Changing a nanobody's side chains against acylphosphatase

The target is an acylphosphatase from Rhizobiaceae: MDMVADFTFKGSLVCESFLGFARHRAARLDLQLDIARCDDASARMSVTGAEALVDMFEMACSLGPYDCLITDIERTDRSS

The starting binder is a nanobody of 122 residues: QVQLQESGGGLVQPGGSLRLSCAASGFTIKDNGLYWVRQAPEKGLEWVSTINIREGYTYYKDSVKGRFTVSRDNAKNTLYLQMNSLKPEDAAQYYCARYVEDDDDPFSPKYRGQGTQVTVSS

Modelled complex:
Amino acid sequence: MDMVADFTFKGSLVCESFLGFARHRAARLDLQLDIARCDDASARMSVTGAEALVDMFEMACSLGPYDCLITDIERTDRSS
Amino acid sequence: QVQLQESGGGLVQPGGSLRLSCAASGFTIKDNGLYWVRQAPEKGLEWVSTINIREGYTYYKDSVKGRFTVSRDNAKNTLYLQMNSLKPEDAAQYYCARYVEDDDDPFSPKYRGQGTQVTVSS
């Protein structure tokens, strides 16, 4: 059963690197990713797919690429 | 060679507590991102908690927030998962895993241990 999660990743970001990382992980996990915005302090996006895989996406992004530091993650799940 | 060994599992009653340990060798935990995953019978792997290599920031799956705490002891090169207020749905084989930044699947078993069993029953 698919769900949608809205994420805000906060920290110190290099957007090209972070968004590339996020897109790559979403593709490997067979998740739909919709990027809303990104700047040097935060990235906002929506992720659609199986709950376990959305959780793993969150875990991977919390570690991020080497040039980004994530300090906080806000997640809101939507009922479908 | 990288190795992780989980321990500290056991049988507890609902509401009980356990502390899992993950002893690392072949790498230094302070320089690595680490995470806990779990697997219940006939289910896939489920992410539980992550500790970031920088600043030690911690992250939790919503269902365990406020009940589980991940921490590390760099002197002992050991990761811990303190599990409080345990519920039947927490029963699973628990694995710790090392994160690598390359294209490896975060669910890949190549950087996790053999696991430790947590059973929650009345």

The site spans target helix residues, including F21, R25, M59 and L63, a loop containing P65, Y66 and I70, and the strand from T71 to I73. Numbering is sequential along each chain, with no antibody scheme, and residues are the binder's unless assigned to the target. All structures and outcomes here are computed predictions, not measurements.

The first variant, R to N at position 54, is predicted to bind about as tightly as the starting design, which remains the incumbent, the best so far. In CDR2, R54 hydrogen bonds to the backbone of target Y66 and C68. Asparagine makes no lasting contact, so those bonds seem dispensable.

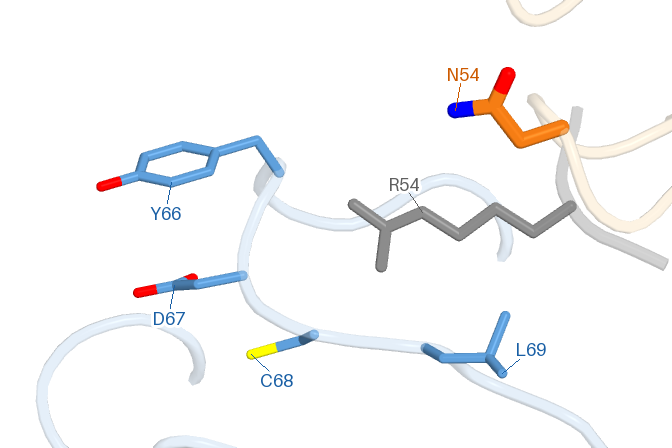
R to N at position 54 near target Y66 and C68, with the old side chain gray, the new orange and target residues blue. Dashes in these pictures mark polar contacts in a single prediction; only those that persist from model to model count as bonds in the text.

Upon changing Y to I at position 99 and E to L at position 101, the complex is predicted to form less readily. In CDR3, Y99 rests against target F21 and L63, and E101 against target P65 and Y66. The variant has no reliable pose, and neither change can be blamed alone.

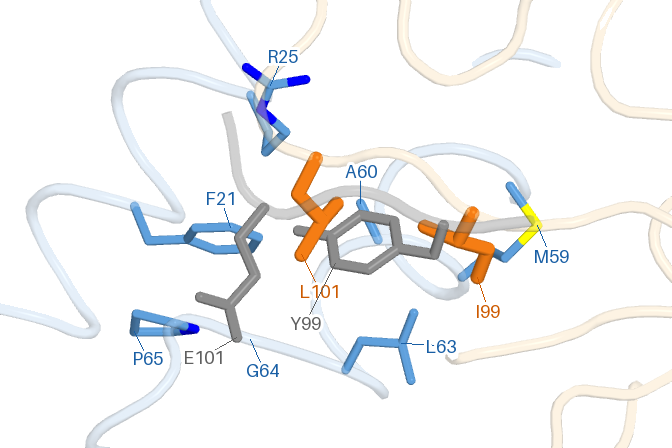
Y to I at position 99 and E to L at position 101, with target F21, L63 and P65.

With T to V at position 50 and E to R at position 101, predicted affinity seems lower than the incumbent's. T50 sits against target L63. Valine removes its hydroxyl and arginine reverses the charge at 101, but the pose is too uncertain to interpret.

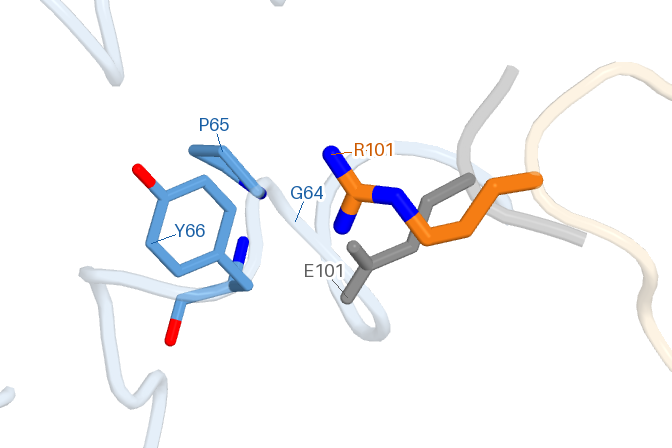
E to R at position 101, with target P65 and Y66.

Under T to F at position 50 and E to Y at position 101, interaction is expected to be disfavored. Rings might crowd target L63 and the adjoining loop, though no dependable structure shows this.

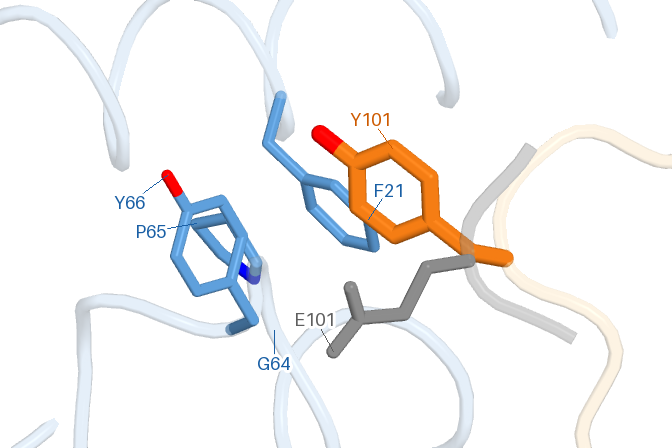
E to Y at position 101, with target F21, P65 and Y66.

It would seem that T to Y at position 50 with N to G at position 52 leaves predicted affinity far lower. Tyrosine adds bulk, and glycine removes the side chain that hydrogen bonds to the backbone of target S62. Either could matter, and the binder's placement is unresolved.

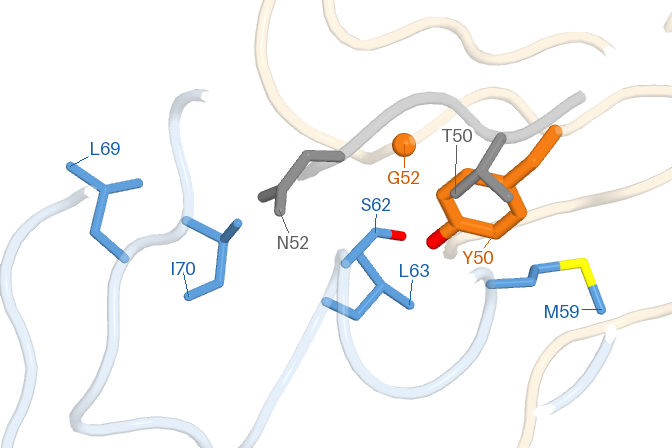
T to Y at position 50 and N to G at position 52, with target S62 and L63.

For I to A at position 53 with E to P at position 101, the computed effect on binding is favorable, and both are carried forward. Position 53 has no stable contact either way. Proline stays against target P65 and Y66, giving up glutamate's hydrogen bond. N52 moves its backbone partner from target S62 to I70, while T50 gains a hydrogen bond to target S62 and Y59 one to target T71. Proline may stiffen CDR3 usefully, though alanine could share the credit.

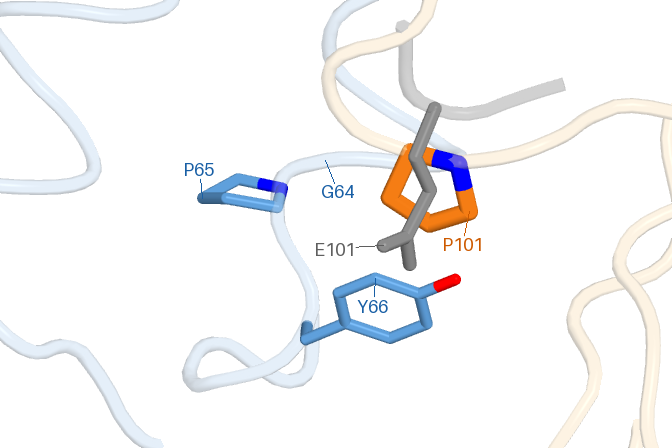
E to P at position 101, with target P65 and Y66.

The variant with Y to V at position 99, D to L at position 102 and D to E at position 103 is predicted to bind far less tightly. In the incumbent, D102 only grazes target Y66, and the D103 backbone hydrogen bonds to target R25. Losing the Y99 ring is a plausible cause, but there is no trustworthy pose to check.

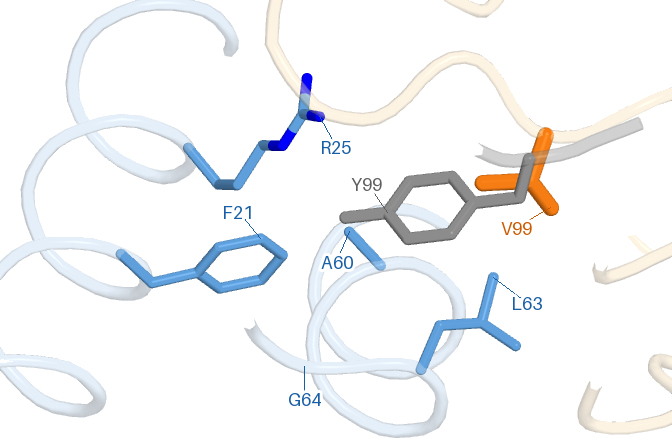
Y to V at position 99, with target F21 and L63.

Upon changing I to T at position 51 and D to G at position 105, the modelled complex forms less readily. Either residue at 51 merely brushes target L63. Glycine loses the salt bridge to target R28, and although D104 takes it over, hydrogen bonds to target R25 and I70 disappear. A looser CDR3 may contribute.

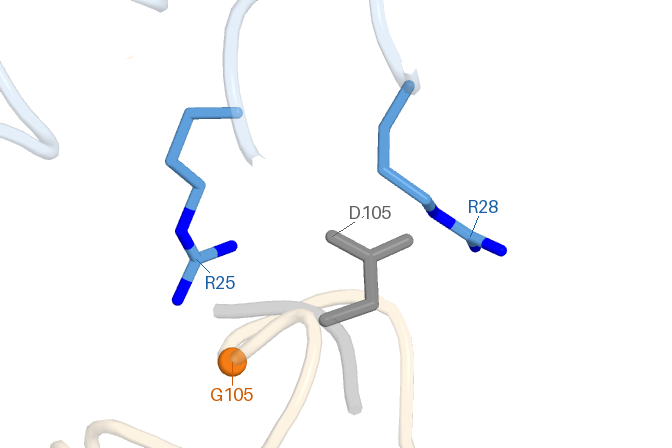
D to G at position 105, with target R25 and R28.

With Y to L at position 59, predicted affinity seems about the same, and the incumbent stays. Leucine still lies against target S62, I70, T71 and I73 but cannot make tyrosine's hydrogen bonds to the backbone there. Those bonds apparently add little.

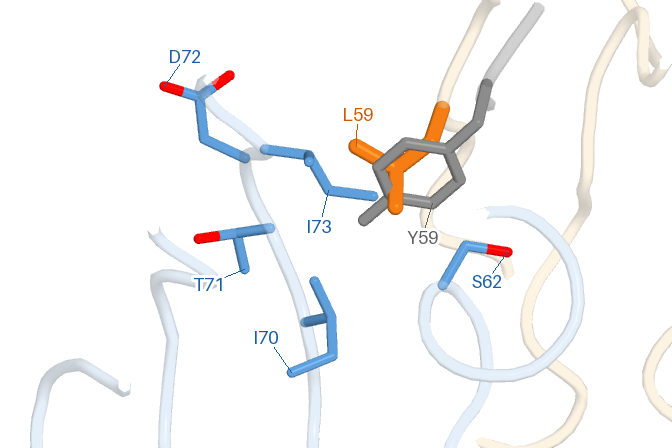
Y to L at position 59, with target S62 and I70 to I73.

Under Y to V at position 57 and Y to Q at position 59, interaction is expected to be essentially unaffected, and neither is kept. Valine holds target T71 but loses L69, while glutamine retains only target S62 and I73. This edge of CDR2 appears tolerant of smaller side chains.

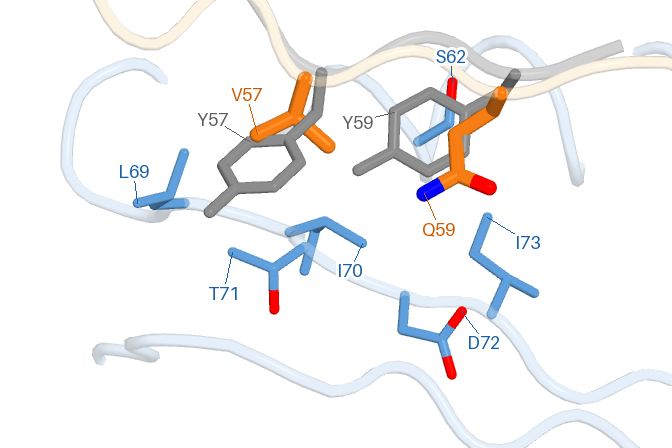
Y to V at position 57 and Y to Q at position 59, with target L69, T71 and I73.

It would seem that G to V at position 33 leaves computed affinity lower. This CDR1 glycine scarcely reaches target L63, whereas valine presses against it. The added contact does not explain the loss, though a branched residue may strain the loop.

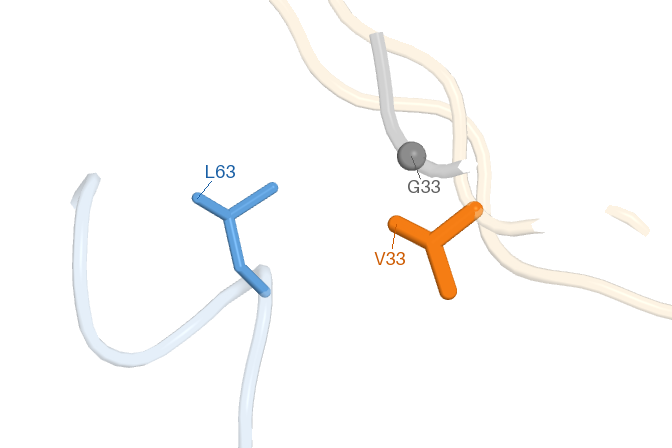
G to V at position 33, with target L63.

For L to W at position 34 with R to F at position 54, the predicted effect is neutral, so the incumbent stands. Position 34 only skims target L63 either way. Phenylalanine drops the hydrogen bond to target Y66, again suggesting that R54 contributes little.

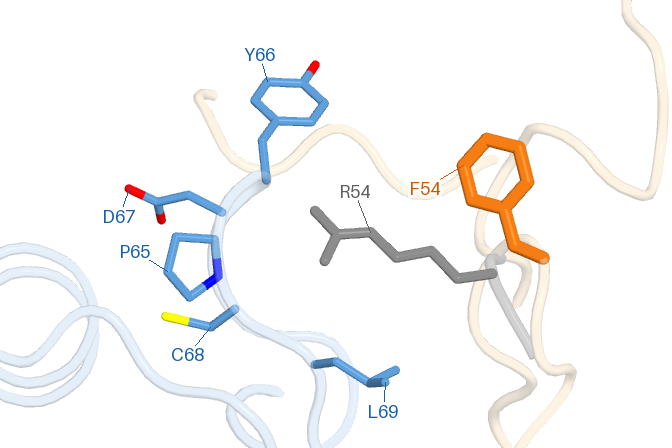
R to F at position 54, with target P65 to L69.

The variant with N to T at position 52 and Y to D at position 99 is predicted to bind far less tightly. It replaces the amide that bonds to target I70 and puts a charge where a ring meets nonpolar target F21 and L63. Burying charge is usually costly, but with no settled pose this remains an inference.

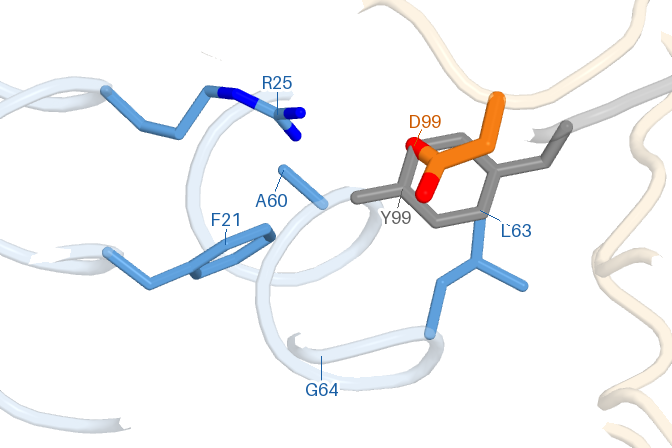
Y to D at position 99, with target F21 and L63.

Upon changing P to V at position 101, the complex is expected to form less readily. Valine touches target F21 and P65 instead of P65 and Y66, and CDR2 loses hydrogen bonds to target I70 and T71. This single change supports a role for proline itself, perhaps in shaping the loop.

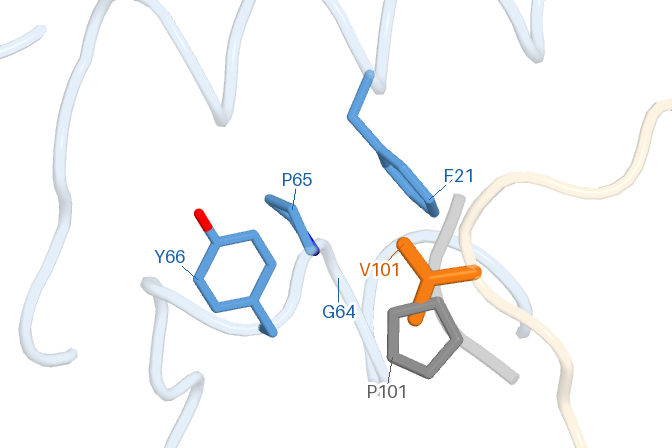
P to V at position 101, with target F21, P65 and Y66.

With Y to L at position 99, modelled affinity appears lower. Leucine keeps target L63 but loses F21, and P101 slips off target Y66. Being nonpolar is apparently not enough here, and the ring's reach or flat face probably matters.

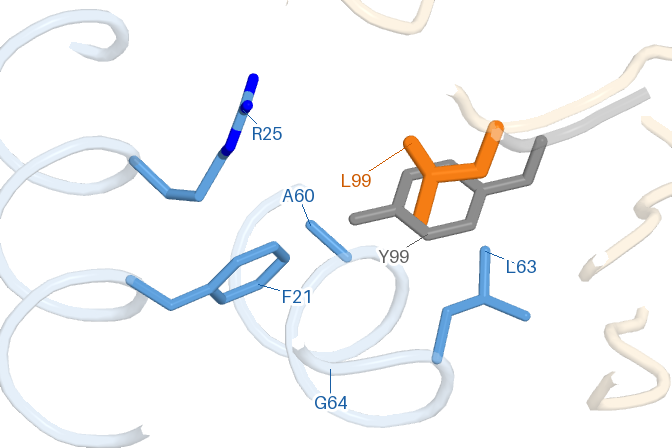
Y to L at position 99, with target F21 and L63.

Under P to E at position 106, interaction is predicted to be favored, and this variant becomes the incumbent. Glutamate preserves this CDR3 position's packing against target R25 and adds a salt bridge to it. The charge pairing plausibly outweighs the hydrogen bonds that N52 and D104 lose.

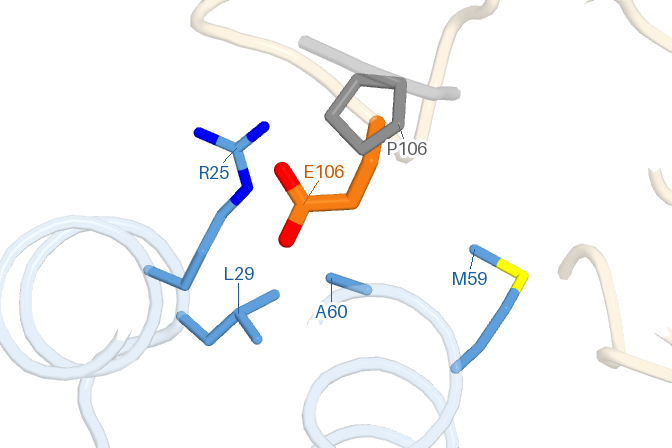
P to E at position 106, with target R25, M59 and A60.

It would seem that Y to F at position 59 leaves predicted affinity higher, and the change is kept. The ring still covers target S62 and I70 to I73. Its hydrogen bonds go with the hydroxyl, while N52 regains its bond to the backbone of target I70. The hydroxyl may have competed with N52, or not repaid the cost of shedding water.

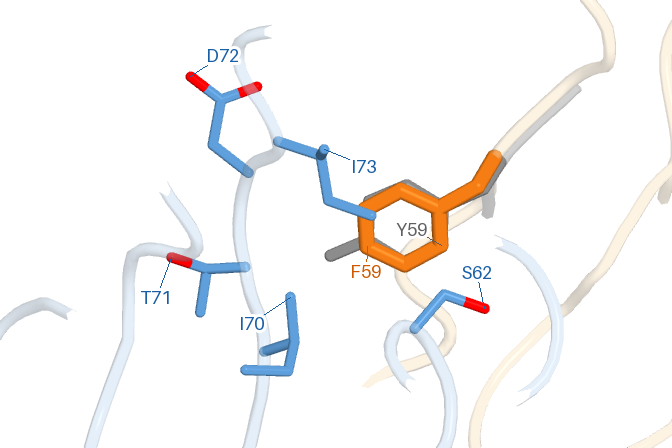
Y to F at position 59, with target S62 and I70 to I73.

For R to G at position 54, E to P at position 106 and P to D at position 109, the computed effect is favorable, and all three enter the incumbent. Positions 54 and 109 have no persistent contact before or after, and the restored proline gives up the salt bridge to target R25. However, F107 leaves target L29 and settles against target R25, M59 and A60. That repacking may explain the gain, which cannot be assigned to any one change.

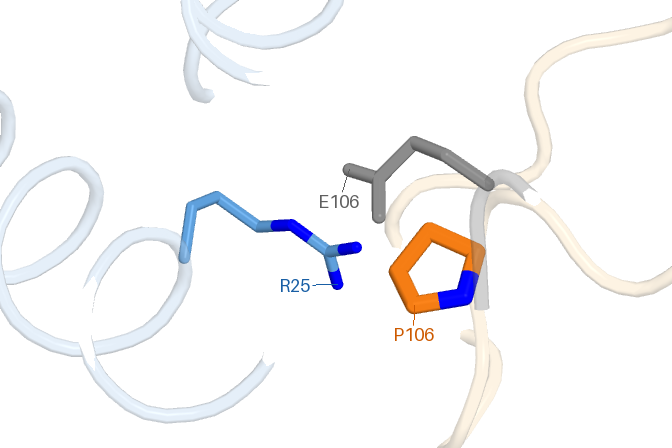
E to P at position 106, with target R25 and the old binder laid onto the new pose.

The variant with T to W at position 50 is predicted to bind far less tightly. Tryptophan keeps target L63, adds E58 and M59, and hydrogen bonds to target S62. Yet framework W47 loses target D55 and E58, and F59 loses target D72. The large ring seems to gain its contacts by displacing its neighbors.

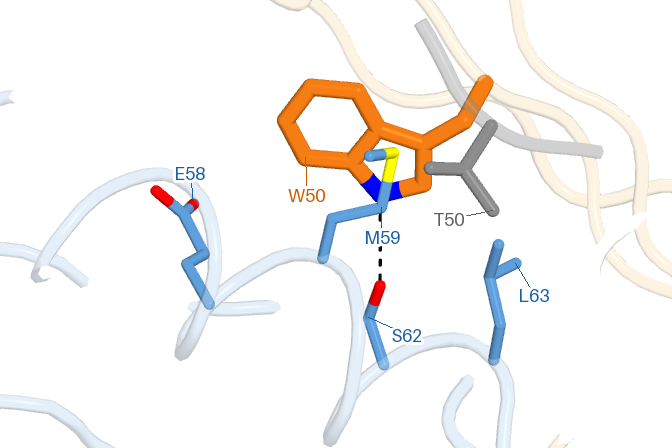
T to W at position 50, with target E58, M59, S62 and L63.

The best design overall carries A53, G54, F59, P101 and D109, and is predicted to bind far better than the start: QVQLQESGGGLVQPGGSLRLSCAASGFTIKDNGLYWVRQAPEKGLEWVSTINAGEGYTFYKDSVKGRFTVSRDNAKNTLYLQMNSLKPEDAAQYYCARYVPDDDDPFSDKYRGQGTQVTVSS

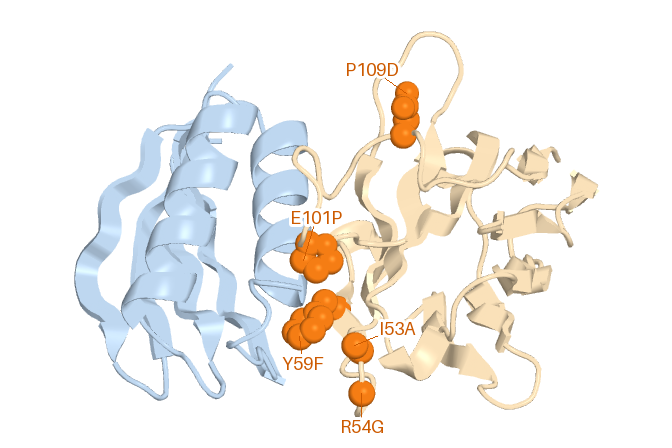
The final complex, with the target pale blue, the binder pale orange and side chains that differ from the start as orange spheres.

The predictions favor a largely nonpolar cover over target M59 and L63, supplied by aromatic Y35, W47, Y99 and F107 together with a small T50. They favor proline at 101 against target Y66, and phenylalanine at 59 along the target strand, beside a more tolerant Y57. Polar contacts complete the modelled interface: N52 bonds to the backbone of target I70, K61 pairs with target D55, and D105 with target R28.

Position 54 accepts varied side chains, and either glutamate or proline can serve at 106, depending on the accompanying changes. The predictions argue against bulky rings at 50, valine in place of G33, and giving up the ring at 99 or the proline at 101. They favor side chains that fit without disturbing their neighbors, even at the price of a hydrogen bond.